Questions and answers on an antibody Fv and a Doc-family toxin

The target is a type II toxin-antitoxin system death-on-curing family toxin from Actinomycetes, and its sequence, possibly one domain of the protein, is: MVDYLDREDALTAVEAVLGRPPEIRDHGVLEAALHRPQAQWYGQDIYPDLDTKAAALLLALVGNGPLVEGSKRMGWIATRLFYVLNGRDLRMPHDEVRSLVTRIAAGEEDDVAVVAATLRRYVDAV
The starting binder is an antibody Fv with a heavy chain (HC) and a light chain (LC), each numbered sequentially along the sequence shown: VH: QVQLKQSGAELMKPGASVKISCKATGYTYKFYKMEWVKQRPGHGLEWIGEIFTRTGRTNYNEKFKGKATLTADTSSNTAYMQLSSLTSEDSAVYYCARRDLIFPPYGPPKIRFFWGQGTSVTVSS VL: DIQLTQSPASLSASVGETVTITCRASGNIDDDLAWYQQKQGKSPQLLVYNADNLEDGVPSRFSGSGSGTQYSLKINSLQPEDFGNYYCQHLYGGSNTFGGGTKLELK

Predicted starting complex, target first:
């Protein structure tokens, strides 16, 4: 069974890093992004494994920008938390994180499978 | 700062069960593991198990499966450990230990550590 | 499960000396190791986490090092308050363990 983030999870995790509550630009965009990993078609998950679910989450949060500022940071923090809720640990070098989330925010990376493969290289069991 | 307050000392009869509480006070953060640790007099620290309170996922030391049951009540910021079928071997001080997990956008996770004051359990023969 | 072998089990030293306590893991633990100090009748207190990160408020005479399967806690210029018990703990992999402990006594 996969554990998913809700709105409170994402905002709490971001606040712990920032030291202040993040400002939400669009609540609907935020909720939709957090629910994307659970998306189903005829009772089957559209994103069938943990890495594709994490990629869908990251793409939605970073690409759709639900915060006034800091959606790239929130997207990454939420993705790390998603793995931890499911017994994994995502540790990617800083320059690679910045490169990946910048490309997603610019619309230059939008492929779930490509992002999932990238994340998988840096995920360990915990 | 978070402080962990454990329930008071327990004097128990063999075969009974006891439930120890560990209540967090002060600022609370929901992404934490609560660990439980046994220490008999003159002995080292022995890990019993942990609960990740956001998900309820538990991991137990094999030696304590069937002996210890870990639960949490997030609404009261309280974790619990129940010890069943008590024997004299269960006489010890029991600690709760909390590890808050913070995920910066880069670098390793930051962990904040807190310990309870300990709860003495004495099982009379 | 990962087992931790802590050595020495007992160590006598004088104030002002430098001591080193070691913790050997039965397999790679990727620096997910903590060091604790415990004084008689008290709860353990964190000194070092993630092998080499000093906890806030811990004196700089304490330091952690190591990687893979070999880890150390070093205490420079021992102070009277440093005598007590020391434990390492593996924090990762779903089955945490403690080392057997090191009793640091005044010589």
């Amino acid at each position: 069974m996969v554990d998913y983030l809700d709105r409170e999870d994402a905002l709490t995790a971001v606040e712990a890093v920032l030291g202040r509550p993040p400002e939400i630009r669009d609540h609907g965009v935020l909720e939709a992004a957090l629910h994307r990993p659970q998306a189903q078609w005829y009772g089957q998950d559209i994103y069938p494994d943990l890495d594709t679910k994490a990629a869908a989450l990251l793409l939605a949060l970073v690409g759709n920008g639900p915060l006034v500022e800091g959606s790239k940071r929130m997207g990454w923090i939420a993705t790390r938390l998603f793995y931890v809720l499911n017994g994994r640990d995502l540790r990617m070098p800083h320059d690679e994180v910045r490169s990946l989330v910048t490309r997603i925010a610019a619309g230059e990376e939008d492929d779930v499978a490509v992002v999932a493969a990238t994340l998988r290289r840096y995920v360990d069991a915990v | 700062q978070v402080q962990l307050k454990q329930s008071g000392a327990e004097l128990m009869k063999p075969g009974a069960s006891v439930k120890i509480s560990c209540k967090a006070t002060g600022y609370t953060y929901k992404f934490y593991k609560m660990e439980w640790v046994k220490q008999r007099p003159g002995h080292g620290l022995e890990w019993i198990g942990e609960i990740f309170t956001r998900t309820g996922r538990t991991n137990y030391n094999e030696k304590f499966k069937g002996k210890a049951t870990l639960t949490a009540d997030t609404s009261s910021n309280t974790a619990y450990m129940q010890l069943s079928s008590l024997t004299s071997e269960d006489s010890a001080v029991y600690y709760c230990a909390r590890r808050d997990l913070i995920f910066p956008p880069y670098g390793p996770p930051k962990i904040r550590f807190f310990w309870g004051q300990g709860t003495s359990v004495t099982v009379s023969s | 499960d990962i087992q931790l072998t802590q050595s020495p089990a007992s160590l006598s030293a004088s104030v002002g000396e430098t001591v080193t306590i070691t913790c050997r893991a039965s397999g790679n633990i990727d620096d997910d190791l903590a060091w604790y100090q415990q004084k008689q009748g008290k709860s353990p207190q964190l000194l070092v986490y993630n092998a080499d990160n000093l906890e806030d408020g811990v004196p700089s005479r304490f330091s952690g090092s190591g990687s893979g399967t070999q880890y150390s806690l070093k205490i420079n210029s021992l102070q009277p308050e440093d005598f007590g018990n020391y434990y390492c703990q593996h924090l990762y992999g779903g089955s945490n363990t403690f080392g057997g402990g090191t009793k640091l006594e005044l010589k």
Every structure and every outcome below is computed, not measured: the effects are what a structure prediction model expects, and real binding may differ.

1. Is the HC F103S version of the binder a better binder than the baseline, meaning the best design so far? No, it is predicted to be a far poorer binder, and the baseline stays as it was. HC F103 sits in CDR-H3, where its ring lies against the target's R80, L81 and V84. The serine that takes its place keeps only the contact with R80. A likely reason is size and polarity: serine is small and carries a hydroxyl, so it cannot cover the nonpolar L81 and V84 as phenylalanine does.

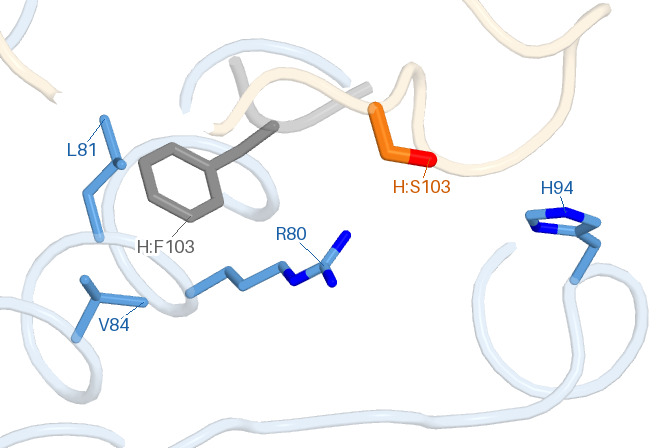
HC F103S with the target's R80, L81, V84 and H94; the old side chain is gray, the new one orange and the target's residues blue. Dashes in these pictures mark polar contacts in a single prediction; the text counts only contacts that most of the models share.

2. Should HC F31R be considered a gain-of-binding variant? No, it is predicted to lose binding by a large margin, so the baseline is kept. In the baseline, HC F31 in CDR-H1 nestles among the target's D9, T12, A13 and L81. With arginine there, the model does not settle on a reliable placement, so no new contacts can be read from it. Arginine might have been expected to pair with the acidic D9. The inference is that a long, charged side chain is a poor substitute for an aromatic ring beside A13 and L81.

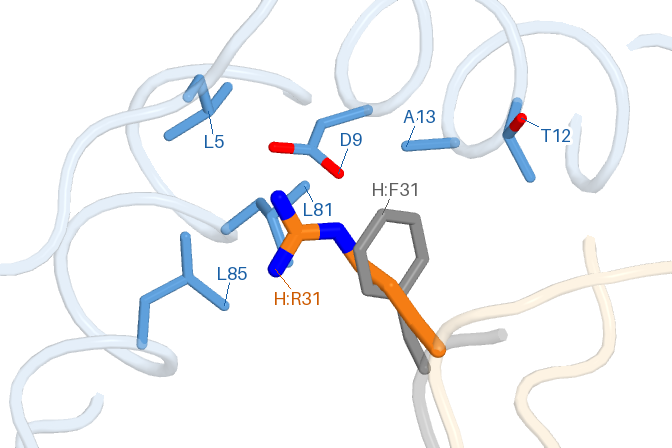
HC F31R, laid onto the pose of the earlier design, with the target's L5, D9, T12, A13, L81 and L85.

3. Does the HC F103P variant lose or gain affinity relative to the baseline? It is predicted to lose a great deal of affinity, and the replacement is dropped. The phenylalanine at this CDR-H3 position covers the target's R80, L81 and V84. Proline still meets R80 and L81 and adds I77, but it gives up V84. Elsewhere, HC K30 no longer lies against E8, and HC F31 no longer reaches A13. Proline is nonpolar, so polarity cannot be the problem here; the loss more likely reflects its smaller bulk and the missing aromatic ring.

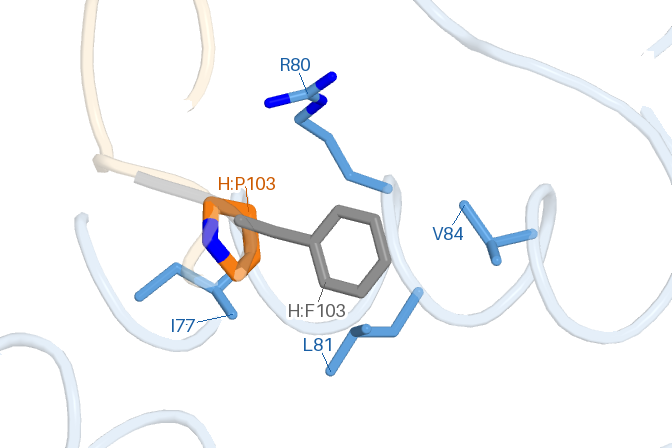
HC F103P with the target's I77, R80, L81 and V84.

4. Would HC P109Y be considered an affinity-maturing change? No, affinity is predicted to stay about flat, and the baseline is unchanged. HC P109, late in CDR-H3, makes only marginal contact with the target's R80, D89 and R91. Tyrosine does much more on paper: it lies against R80, V84 and D89 and forms a hydrogen bond with D89, while HC R57 gains a contact with N86. The contacts do not explain why so much new surface brings no predicted benefit. One possibility is that this polar edge of the site adds little once water is displaced from it.

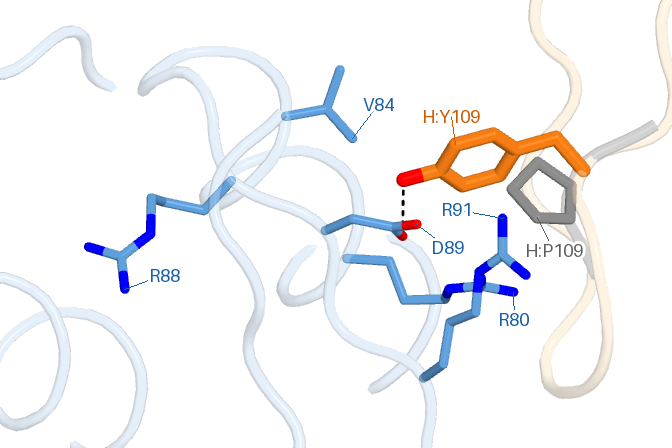
HC P109Y with the target's R80, V84, R88, D89 and R91.

5. Does HC P105F compromise binding? No, binding is predicted to remain intact, at about the baseline's level, so the design is not updated. HC P105 in CDR-H3 touches the target's R73 and I77, and its backbone hydrogen-bonds to W76. Phenylalanine keeps R73, gives up I77, and reaches W76, V97 and V101 with its larger side chain. The backbone bond to W76 is no longer seen, and HC K30 loses its contact with E8. The extra nonpolar contact may simply offset what is lost.

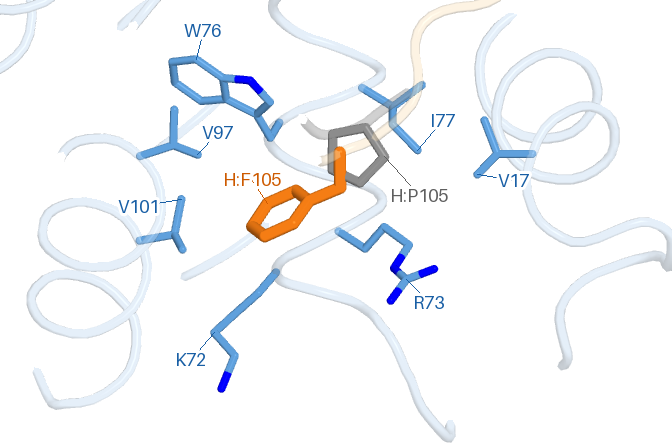
HC P105F with the target's V17, K72, R73, W76, I77, V97 and V101.

6. Is the HC F31K version a better binder than the baseline? No, it is predicted to be a far poorer one, and phenylalanine stays. The baseline's HC F31 occupies a spot lined by the target's D9, T12, A13 and L81. Once lysine replaces it, the model gives no dependable placement of the binder, so the new contacts are unknown. Lysine carries a positive charge that could suit D9, yet that does not rescue the prediction. Presumably a flexible, charged chain cannot stand in for a flat nonpolar ring next to A13 and L81.

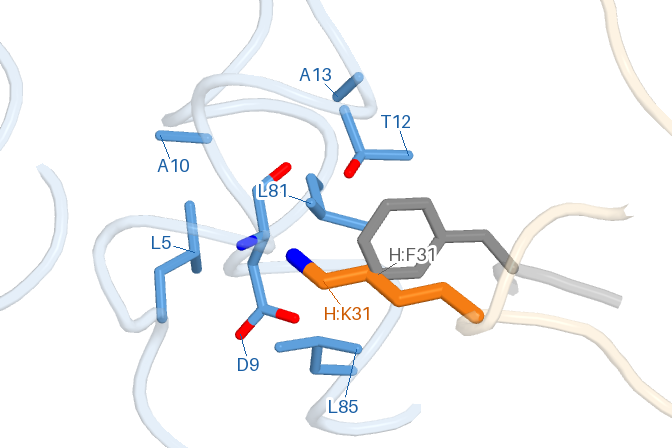
HC F31K, laid onto the pose of the earlier design, with the target's L5, D9, A10, T12, A13, L81 and L85.

7. Should HC T55L be considered a gain-of-binding variant? No, it is predicted to lose binding, plainly though not drastically, and the baseline stands. HC T55 in CDR-H2 rests against the target's D3 and L85, and leucine rests against the same two residues. The visible change is next door, where the side chain of HC R57 loses its hydrogen bond to the backbone of M1. Leucine should suit L85, but it is greasier than threonine and has no polar group to offer near the charged D3, which may be the cost.

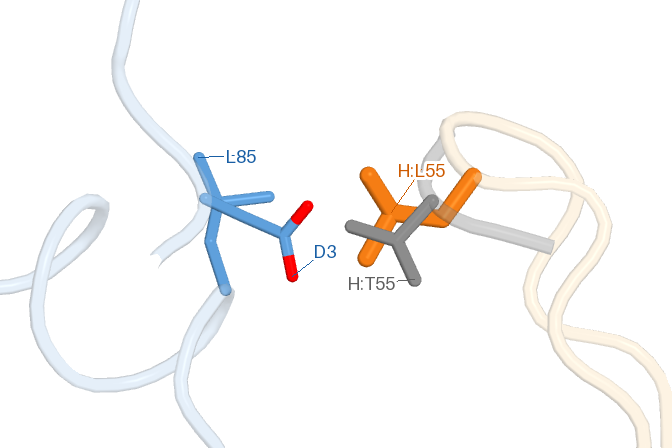
HC T55L with the target's D3 and L85.

8. Does the HC F31Y variant lose or gain affinity relative to the baseline? It is predicted to lose much of it, so the replacement is not carried forward. Tyrosine keeps the ring of HC F31 and its contacts with the target's D9, T12 and L81, and it adds a hydrogen bond to D9, but it no longer meets A13. Around it, HC K30 loses contact with D9, and the side chain of HC R54 loses its hydrogen bond to the backbone of Y4. HC R57 gains N86 and HC Y106 gains R98. The added hydroxyl is the only chemical difference, so this spot seems to tolerate polarity poorly, even on an aromatic ring.

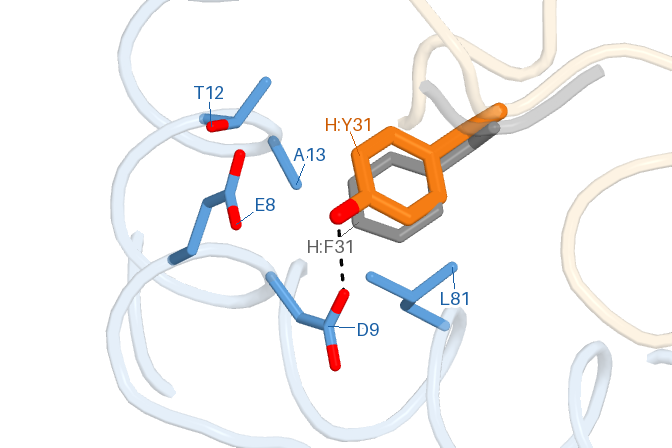
HC F31Y with the target's E8, D9, T12, A13 and L81.

9. Would HC G107A be considered an affinity-maturing change? Yes, it is predicted to improve affinity, and the design with A107 becomes the new baseline. The contacts alone would not suggest this. In CDR-H3, the backbone of HC G107 hydrogen-bonds to the target's R80; A107 merely brushes H94, and the backbone bonds from HC P104 to R80 and from HC P105 to W76 disappear too. In exchange, HC P105 lies against W76, HC R57 meets N86, and HC Y106 moves from H94 to R98. A tentative reason is that alanine is less flexible than glycine and may hold the loop in a more favorable shape.

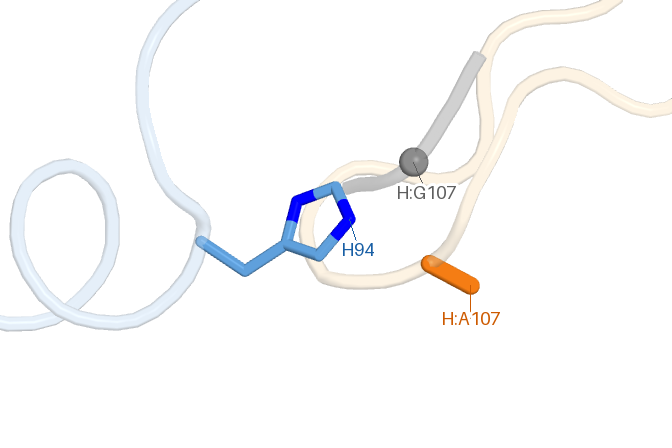
HC G107A with the target's H94.

10. Does HC F103T compromise binding? Yes, binding is predicted to be severely compromised, and the baseline with A107 is kept. In this baseline, HC F103 covers the target's R80 and V84. Threonine makes only glancing contact with V17, I77 and R80. HC P108 picks up H94, but HC K30 loses its contact with E8, and the side chain of HC R57 loses its hydrogen bond to the backbone of M1. Threonine is probably too small, and partly polar, to fill the space the ring occupies.

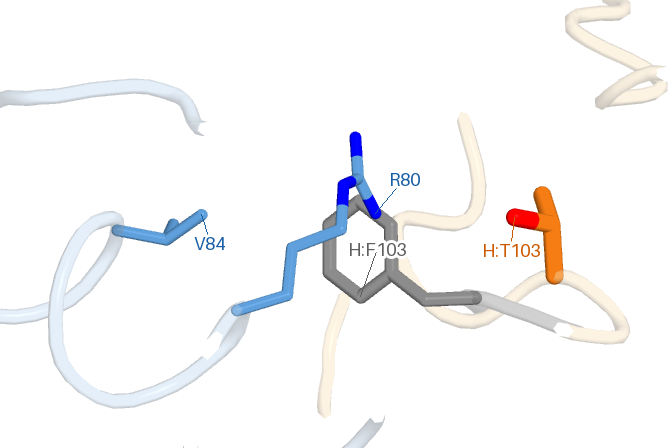
HC F103T with the target's R80 and V84.

11. Is the HC Y106F version a better binder than the baseline? Neither better nor worse: the two are predicted to be about on par, so the baseline does not change. HC Y106 in CDR-H3 lies against the target's V97, R98 and V101. Phenylalanine keeps all three and adds R73, while HC K30 loses its contact with E8. The two side chains differ only by a hydroxyl, so the inference is that the ring does most of the work here and the hydroxyl matters little.

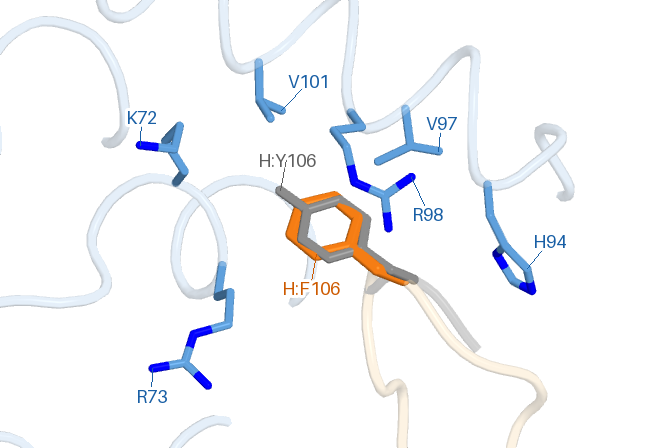
HC Y106F with the target's K72, R73, H94, V97, R98 and V101.

12. Should HC F52L be considered a gain-of-binding variant? Yes, it is predicted to gain binding, and the design carrying both A107 and L52 becomes the baseline. HC F52 in CDR-H2 sits against the target's V84 and L85, and leucine sits against the same pair. Nearby, HC F31 gains a contact with L85, while HC K30 loses one with E8. The contact lists barely differ, so they explain little. Perhaps the slimmer, flexible leucine fits beside two aliphatic residues more comfortably than a bulky ring does.

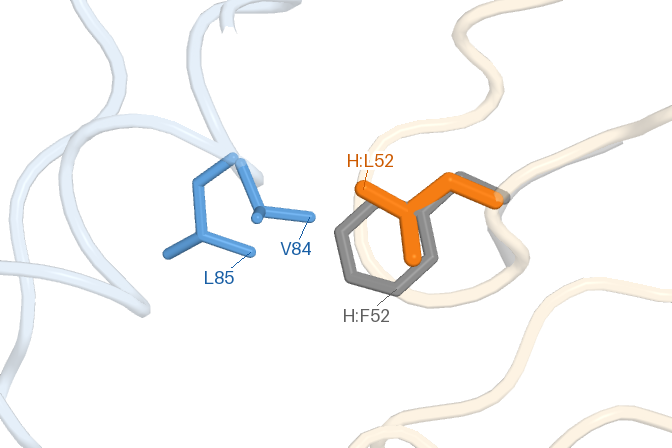
HC F52L with the target's V84 and L85.

13. Does the HC F103G variant lose or gain affinity relative to the baseline? It is predicted to lose a large amount, and the replacement is rejected. HC F103 covers the target's R80, L81 and V84. Glycine has no side chain to put there, and the position only grazes V17 and I77. On the light chain, LC D32 no longer lies against R91. The simplest inference is that removing the whole side chain leaves the nonpolar surface around L81 and V84 uncovered.

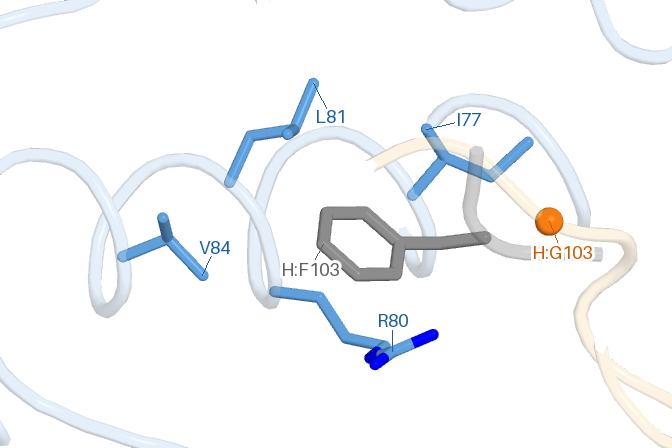
HC F103G with the target's I77, R80, L81 and V84.

14. Would HC Y106R be considered an affinity-maturing change? No, it is predicted to erode affinity heavily, and the baseline is retained. HC Y106 rests against the target's V97 and R98. Arginine finds no lasting contact with the target at all, and neighboring HC P105 loses W76 and I77. Charge offers a plausible reason: the new side chain is positive, and so is R98, so the two would tend to repel each other where an aromatic ring sits comfortably.

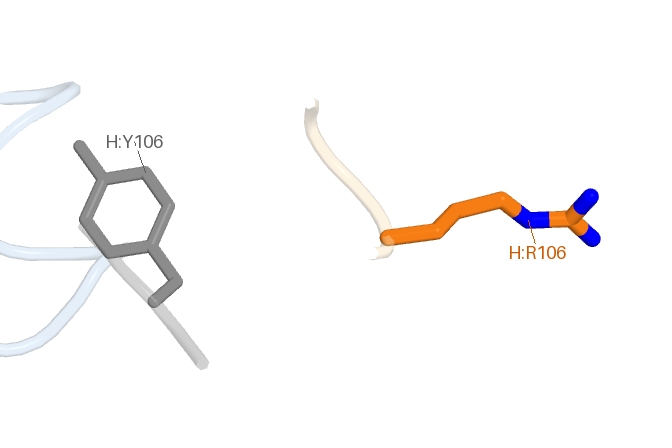
HC Y106R, with the old binder laid onto the new pose; no target residue is close enough to be drawn.

15. Does HC F103Q compromise binding? Yes, the prediction is a severe loss, and the baseline remains in place. Where HC F103 meets the target's R80, L81 and V84, glutamine keeps only R80. Two contacts appear elsewhere, HC F31 with L5 and HC I102 with A13, while LC Y92 loses R91. Glutamine is fairly long, so reach is not obviously the limit; its polar amide is more likely a poor match for L81 and V84.

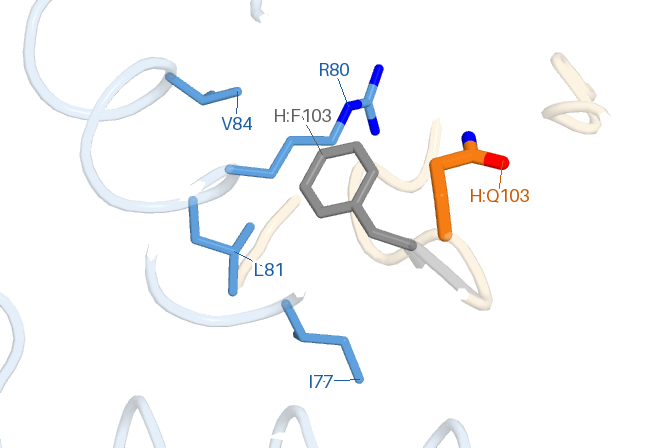
HC F103Q with the target's I77, R80, L81 and V84.

16. Is the HC L52V version a better binder than the baseline? No, they are predicted to be about on par, so L52 stays. HC L52 lies against the target's V84 and L85, whereas the shorter valine only skims them. HC L101 gains a contact with V84, and the side chain of HC R54 loses its hydrogen bond to the backbone of Y4. Both residues are aliphatic, which may be why the change costs so little, with L101 perhaps covering part of the gap.

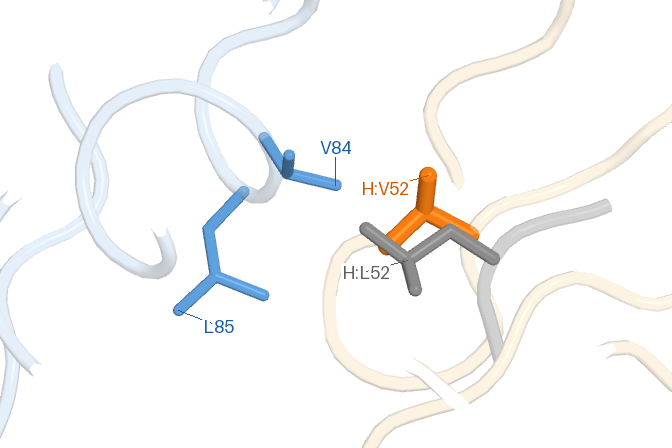
HC L52V with the target's V84 and L85.

The best design overall is therefore the starting binder with HC F52L/G107A, predicted to bind far better than the start: VH: QVQLKQSGAELMKPGASVKISCKATGYTYKFYKMEWVKQRPGHGLEWIGEILTRTGRTNYNEKFKGKATLTADTSSNTAYMQLSSLTSEDSAVYYCARRDLIFPPYAPPKIRFFWGQGTSVTVSS VL: DIQLTQSPASLSASVGETVTITCRASGNIDDDLAWYQQKQGKSPQLLVYNADNLEDGVPSRFSGSGSGTQYSLKINSLQPEDFGNYYCQHLYGGSNTFGGGTKLELK

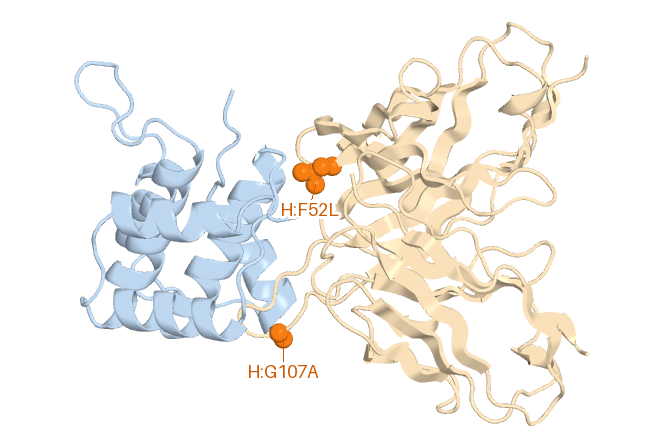
The whole final complex, with the target pale blue, the binder pale orange and the side chains that differ from the start shown as orange spheres.

What does this target want from a binder? The predictions favor a nonpolar, aromatic core. HC 103 should stay phenylalanine, set against R80, L81 and V84: serine, threonine, glutamine, glycine and proline all fare far worse there, though no other large nonpolar side chain is tried. HC 31 also favors phenylalanine, beside D9, T12, A13 and L81; arginine, lysine and even tyrosine are strongly disfavored, despite the acidic neighbor. HC 106 wants an aromatic ring near V97 and R98, with or without a hydroxyl, and not a positive charge.

In CDR-H2, HC 52 favors an aliphatic side chain against V84 and L85, with leucine ahead of phenylalanine and valine about level with leucine. HC 55 does better with threonine than with leucine. In CDR-H3, alanine is preferred to glycine at HC 107, for reasons the contacts leave open, while HC 105 and HC 109 tolerate a large aromatic without gaining from it.

Around this core, the final model pairs HC K30 with E8 and D9, HC R54 with D9, HC R57 with D3, and LC D32 with R91. These opposite charges look worth keeping, but none of those positions is varied here, so their importance remains untested.